Q: What are the two sequences?

A: Which target and binder do you have?

Q: The target is a minor capsid protein from the Bacillus cereus group, possibly a single domain: MIEVIDYLMNHIKTKLSSTIVYAPIKVDTLEIGTVSSPKKSIALRLIPSPSGAQYLEGELINRSFQLLTKSPNQKEALASCEAITKELRKLTKGQQPQINNELKITIFEVYVEPAFVEITEAKEYIYTAMFRAEILEN

The starting design is a 94-residue minibinder: DKKKAKKILKILYDILIDFVEYLVKENGKNKELRKLLKILKKNKKNYSVETLVEVVSKLDKQVKDDDVKISEEDKILLKQIPKQAMKLQTKLAQ

The two are predicted to dock like this:
């Protein structure tokens, strides 16, 4: 499933401005800031699941992803989370993306809309959204 | 709109089943996690926001007891699932 994460990260970087994608998109974890050095960070995370639960009858795979946006500027973190979510909501509304010769994203759903998470000790604002993909594997 | 809300509620419930099953595998000695998984699976055909919220509440207690291996990002998932489910319940009641 690294191929799907890489596709999503590249799609986001390609479709959205550097004002929205204000930091490199990390896999799994946000960069840790300190009171003297707060950080701007964006992460896309594959939500853990039992290995058997991802395989449906007939080669469909279900995967869930978590977006996290963090910034000392609250509007920046929120705007990034909202814009990335809006772009990904469109992912399968037209042609279904063919990731490679073997993988196609057939459905992409937002099941947690952009939501405030917390303010860190470093005075950084965190927002999150969550998505579910159905993937056809040939 | 109510059709979409019902679909997303089902996704939230299925994600919670998968997540609790993952936690059971990571915390094999925790009997309470296995009980929570059984409750979710038993009610899968008649899933409800009440069952979802109850399971998450009991899971939060297990996390606070420091007997559950869980990341900070996974704790965010646990907090957001019931919030989103309650919002969808309001839309379905209209």
């Amino acid at each position: 499933m690294i191929e799907v994460i890489d596709y999503l990260m590249n799609h986001i970087k390609t479709k959205l401005s550097s004002t929205i994608v204000y930091a490199p998109i990390k896999v799994d974890t946000l960069e840790i800031g300190t009171v003297s050095s707060p950080k701007k960070s964006i992460a896309l995370r594959l939500i853990p699941s039992p290995s058997g639960a991802q395989y449906l009858e007939g080669e469909l795979i279900n995967r869930s992803f978590q977006l996290l946006t963090k910034s000392p500027n609250q509007k920046e973190a929120l705007a990034s989370c909202e814009a990335i979510t809006k772009e990904l909501r469109k992912l399968t509304k037209g042609q279904q993306p063919q990731i490679n010769n073997e993988l196609k994203i057939t459905i992409f759903e937002v099941y947690v809309e952009p939501a405030f998470v917390e303010i860190t000790e470093a005075k950084e604002y965190i927002y999150t959204a969550m998505f579910r993909a159905e993937i056809l594997e040939n | 709109d109510k059709k979409k809300a019902k679909k997303i509620l089902k996704i939230l419930y299925d994600i919670l089943i998968d997540f609790v099953e993952y936690l059971v595998k990571e915390n094999g000695k925790n009997k309470e996690l296995r009980k929570l998984l059984k409750i979710l699976k038993k009610n899968k055909k008649n899933y409800s926001v009440e069952t979802l919220v109850e399971v998450v509440s009991k899971l939060d207690k297990q996390v606070k007891d420091d007997d559950v291996k869980i990341s900070e990002e996974d704790k965010i998932l646990l907090k957001q699932i019931p919030k989103q489910a309650m919002k969808l319940q309001t839309k379905l009641a209209q």

Where do they meet?

A: Every structure and binding outcome here is a computational prediction, not a measurement. The binder's first helix runs past target E109, Y111 and R132 to the loop at P48, S49 and P50. Its fourth helix lies across strands bearing target R45, V112, V117, T128 and M130.

Q: What do the binder replacements K4R and I15V do? K4 sits near the like-charged target R89, and I15 rests on target Y111.

A: The mutant ranks better and becomes the baseline. R4 remains near R89 but forms a salt bridge with target E109. V15 touches both Y111 and target R132, which also pairs with binder D18. Either new charge pair could help.

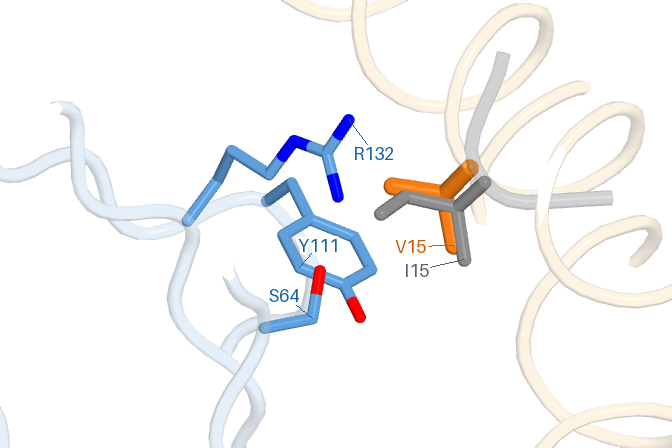
I15V beside target S64, Y111 and R132, with the old side chain gray, the new one orange and target residues blue. Here and below, any dashes link polar atoms that lie close in one sampled model; only those that persist from model to model count as bonds in the text.

Q: What about D18E, E73D and I76M? D18 meets target S49, P50 and R132, E73 meets target R45 and Q66, and I76 meets target V117 and T128.

A: This is a poorer predicted binder. D73 pairs with R45, and M76 trades T128 for target I126. The salt bridges from binder positions 4 and 18 both disappear, which may outweigh those gains.

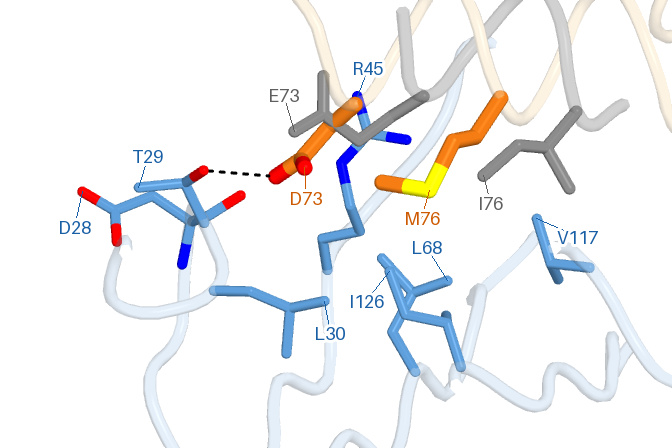
E73D and I76M near target T29, R45, V117 and I126.

Q: And I8M with E21N? I8 lies on target Y111, and E21 on target P50.

A: They come out behind in the prediction. Both keep their partners, but binder R4 loses its salt bridge and binder D18 leaves P50, suggesting a small shift of the first helix.

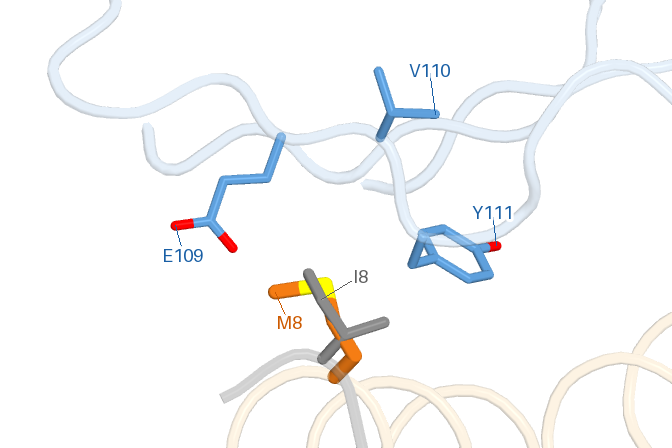
I8M beside target E109, V110 and Y111.

Q: I11 touches target E109, Y111 and R132, while D74 pairs with target R45. How do I11H and D74W fare?

A: They rank far worse, and the binder has no reliable placement. Histidine is more polar than isoleucine, and tryptophan swaps a charge for a bulky ring, so either could disrupt the fit.

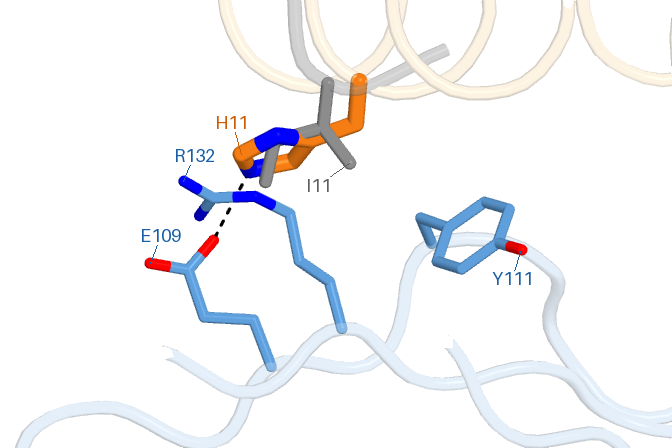
I11H with target E109, Y111 and R132.

Q: What happens with I76T and I81M? I76 sits on target V117 and T128, while I81 has no consistent target contact.

A: The mutant outperforms the baseline in silico and replaces it. T76 hydrogen-bonds to target Q66 and touches target L68 and V117, while M81 still has no partner. Binder V15 and F19 gain target I47 and P48, though R4 loses its salt bridge. The binder may settle better against the loop, but neither replacement is isolated.

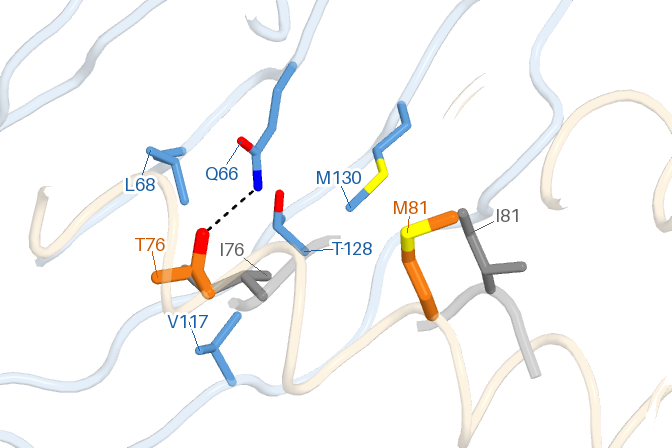
I76T and I81M, shown with target Q66, L68, V117, T128 and M130.

Q: How about F19N and E21K, where the old residues rest on target P48 and P50 respectively?

A: They are predicted to weaken binding. K21 still reaches P50, but N19 only grazes P48. Losing an aromatic ring against proline is a plausible cost.

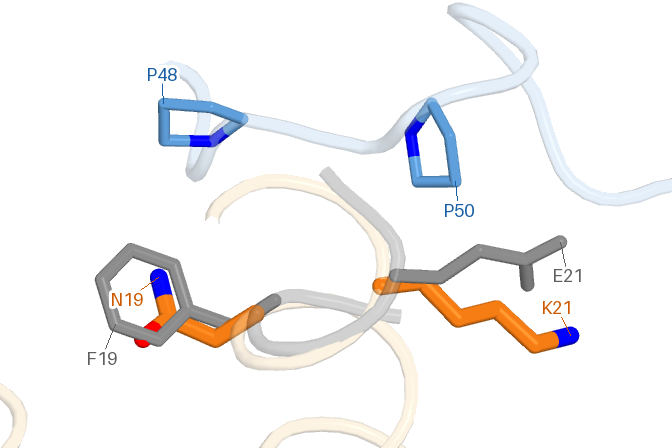
F19N and E21K by target P48 and P50.

Q: D60 has no regular target partner, and Q84 touches target V112. What comes of D60Q and Q84K?

A: The ranking is about the same, and the baseline stays. Q60 remains free, and K84 keeps V112, probably because lysine offers a similar flexible stem.

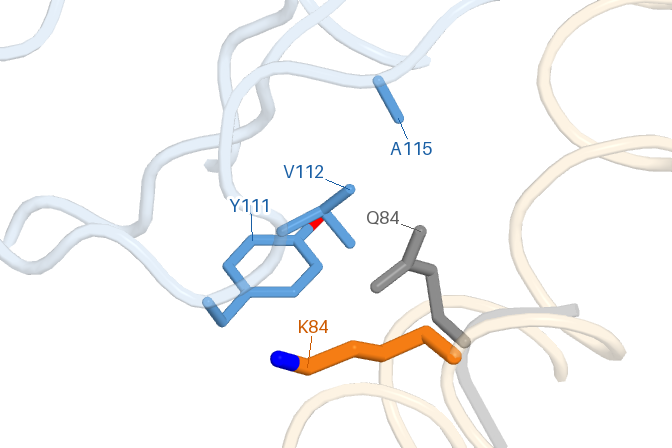
Q84K near target Y111, V112 and A115.

Q: What about E21D and D74L? E21 touches target P50, while D74 pairs with target R45 and lies against P48.

A: This mutant comes out far behind in the prediction. D21 keeps P50, and L74 touches both old partners, but leucine can neither pair with nor hydrogen-bond to arginine's charged tip. That may be the main loss, although binder V15 and F19 also slip off the loop.

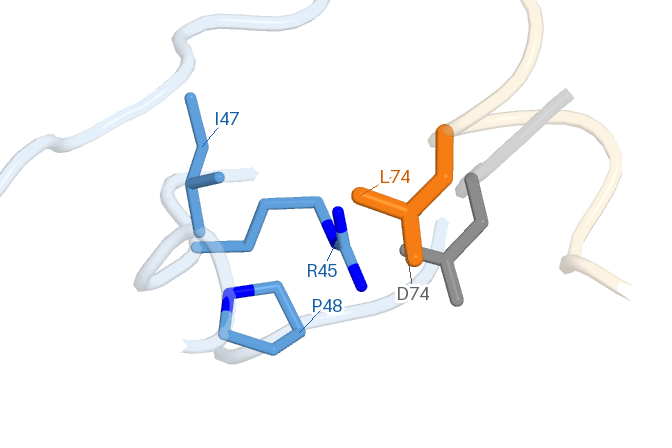
D74L beside target R45, I47 and P48.

Q: And K25E with E73D? K25 touches target P50. E73 lies against target T29, R45 and L68 and hydrogen-bonds to the backbone of target L30.

A: The pair underperforms in silico. E25 gains hydrogen bonds to target S51, but D73 loses the one to L30, perhaps because aspartate is too short. Added hydrogen bonds do not guarantee a better prediction.

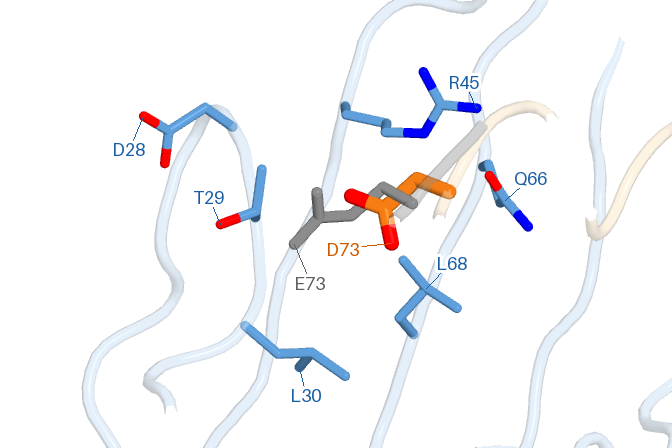
E73D among target D28, T29, L30, R45, Q66 and L68.

Q: F19 covers target P48, and L77 sits on target I47 and M130. What do F19L and L77K do?

A: They make a far poorer predicted binder. It docks differently, with neither new residue holding a target contact. A lysine charge probably suits the nonpolar I47 and M130 patch badly, though the lost ring may also matter.

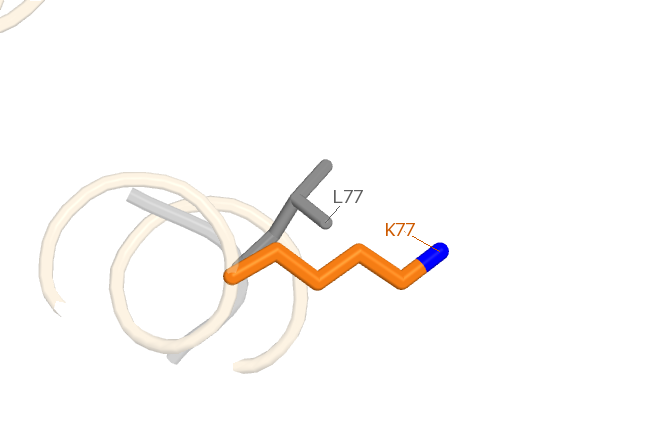
Close-up of L77K on the binder.

Q: What if E21K is combined with D74W, changing the residues that meet target P50 and target R45 and P48?

A: The mutant ranks far worse, with no dependable docking position. Both mutants containing W74 behave this way, whereas the earlier K21 mutant stays in place. That points toward tryptophan being unsuitable beside R45.

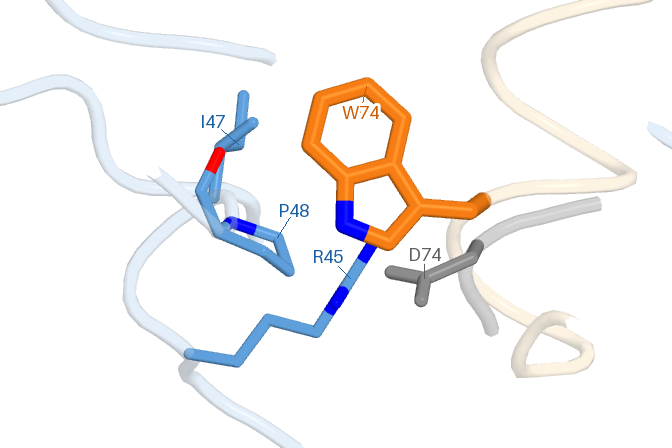
D74W in an overlay with target R45, I47 and P48.

Q: How do D18L and E73M fare? D18 touches target S49 and P50, and E73 sits by target T29, R45 and L68, bonded to the L30 backbone.

A: They are predicted to weaken binding greatly. L18 adds target P48, and M73 adds target D28 and A43, but the L30 hydrogen bond goes, and binder V15, E21 and Y22 lose loop contacts. Extra nonpolar contact seems a poor substitute for these acids.

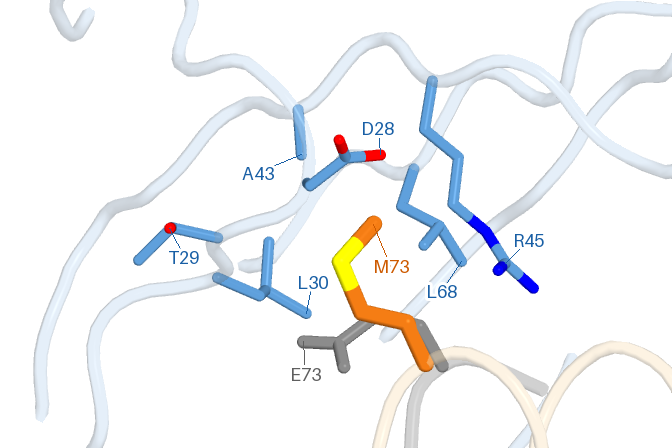
E73M among target D28, T29, L30, A43, R45 and L68.

Q: L12 rests on target Y111, and Q84 on target V112. What about L12V and Q84Y?

A: The mutant falls far behind in the prediction. V12 keeps Y111, Y84 spreads across target Y111 to E113, and binder Q80 loses target M130. The ring may displace the fourth helix, or valine may fill its space less well.

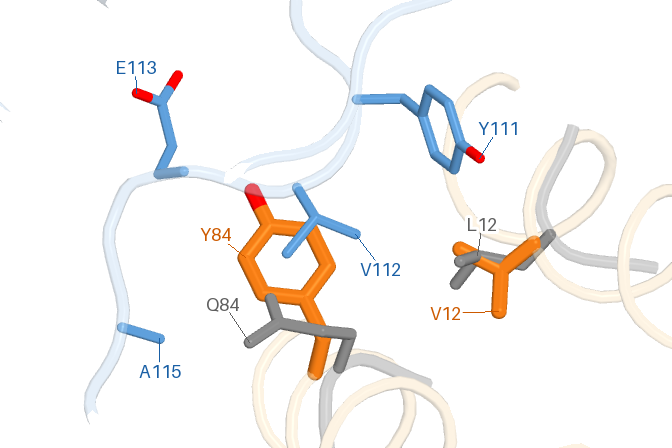
L12V and Q84Y near target Y111, V112, E113 and A115.

Q: And D18Y, E21M and D74M? D18 and E21 line the target loop around P50, and D74 meets target R45 and P48.

A: Together they underperform by a wide margin in silico. The binder takes another position, where none of the three holds a target contact. Removing three acids, including R45's partner, may undo the original arrangement.

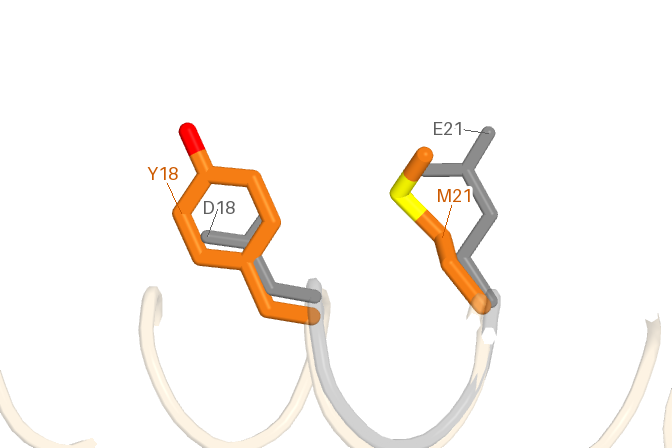
Close-up of D18Y and E21M on the binder.

Q: What do L12F and Q84M do to the residues facing target Y111 and V112?

A: They rank far worse. M84 keeps V112 and adds target M130, but F12 hardly reaches Y111, and binder V15 and F19 leave the loop. Leucine's shape may matter at position 12, though both replacements of it come with changes at 84.

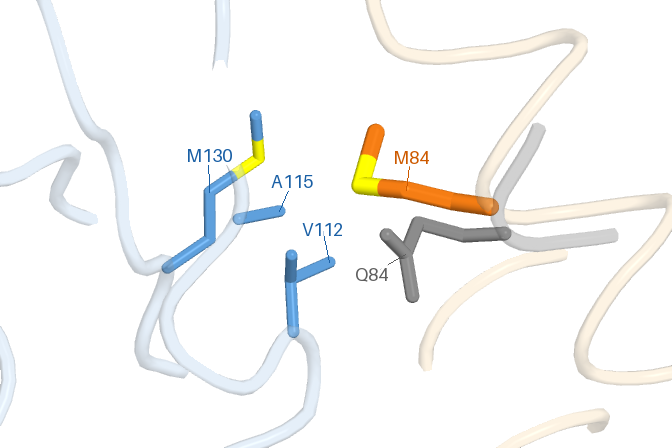
Q84M with target V112, A115 and M130.

Q: What about I8N, Y22W and T76L? I8 touches target Y111, Y22 touches target P48 and S49, and T76 bonds to target Q66 beside L68 and V117.

A: This is a better predicted binder and becomes the baseline. N8 and W22 keep the same partners. L76 gives up the hydrogen bond but adds target E118 and I126. Fuller packing there, or a larger ring on the loop, could explain the gain.

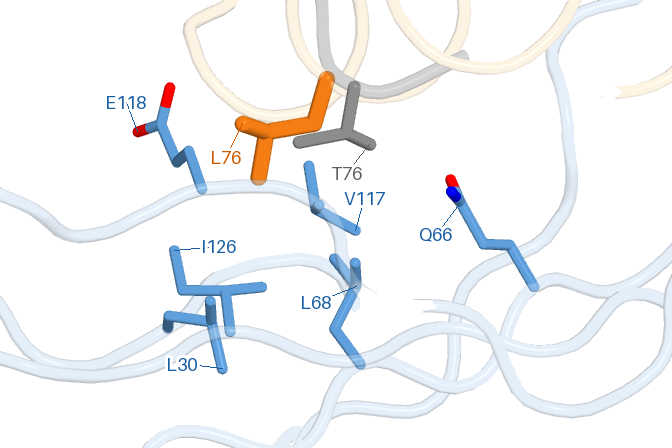
T76L among target L30, Q66, L68, V117, E118 and I126.

Q: D65 and E72 have no lasting target contacts, while D74 pairs with target R45. How do D65K, E72R and D74N compare?

A: They come out about level in the prediction, so the baseline is kept. K65 stays free, and R72 only brushes target L30, E118 and T120. N74 hydrogen-bonds to R45, suggesting that a small polar partner can serve without a negative charge.

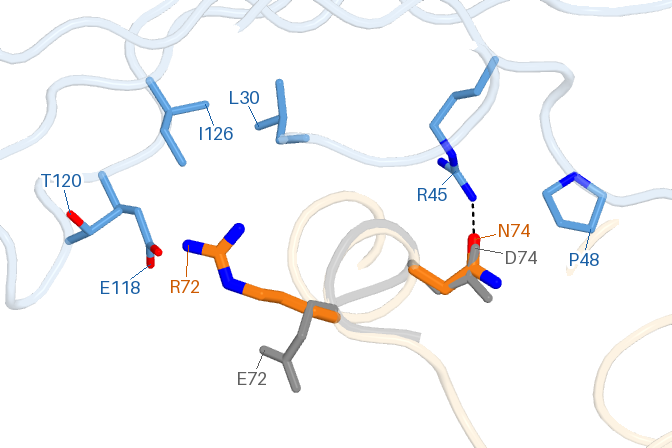
E72R and D74N near target L30, R45, P48, E118 and T120.

Q: And Q80G with K83N? Q80 hydrogen-bonds to the backbone of target F116 and lies on target T128 and M130, while K83 skims target V117.

A: Binding is predicted to weaken sharply. Neither new residue keeps a target contact, and binder V15, E21 and W22 lose loop contacts. Glycine removes a well-connected side chain and tends to destabilize helices, making it the likelier cause.

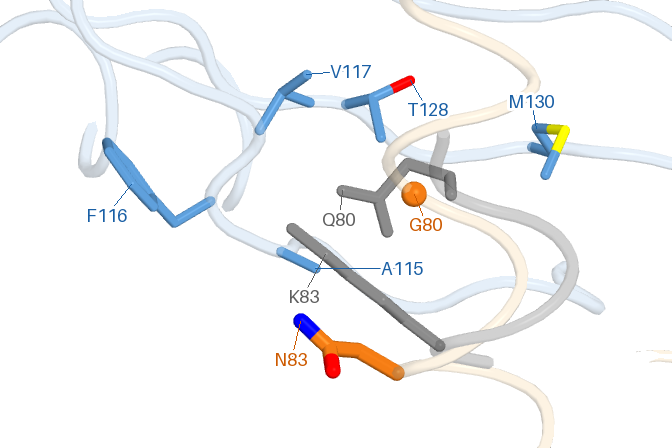
Q80G and K83N by target A115, F116, V117, T128 and M130.

Q: Which design is best overall?

A: The one carrying K4R, I8N, I15V, Y22W, I76L and I81M. It ranks far better than the start and has a confidently predicted interface. Its sequence is: DKKRAKKNLKILYDVLIDFVEWLVKENGKNKELRKLLKILKKNKKNYSVETLVEVVSKLDKQVKDDDVKISEEDKLLLKQMPKQAMKLQTKLAQ

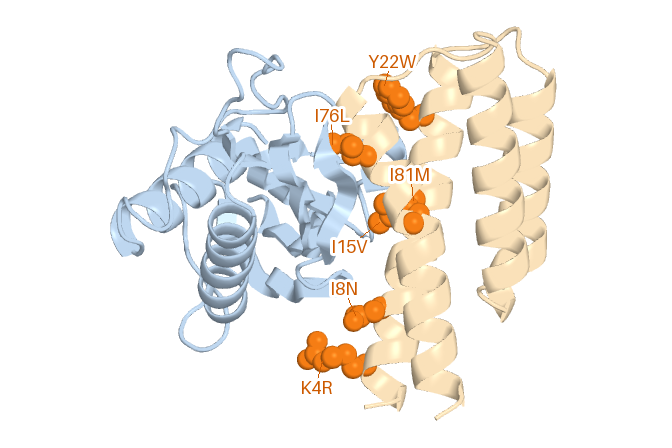
The final complex, with the target pale blue, the binder pale orange and side chains that differ from the start as orange spheres.

Q: What does this target want from a binder?

A: The predictions favor aliphatic binder residues at 11, 12 and 15 around target Y111, and aromatic rings at 19 and 22 against target P48. On the fourth helix, they favor leucine at 76 near target V117 and I126, and at 77 on target I47 and M130. Polar residues complete the fit: binder E73 and Q80 reach the target backbone at L30 and F116, aspartate or asparagine at 74 meets target R45, and binder K7 and K79 pair with target E109 and E118.

They disfavor large or nonpolar residues at binder position 74, lysine at 77, glycine at 80, and replacing D18 or E73. Binder position 84 appears to accept glutamine or lysine. Since every mutant combines replacements, these single-position preferences remain inferences.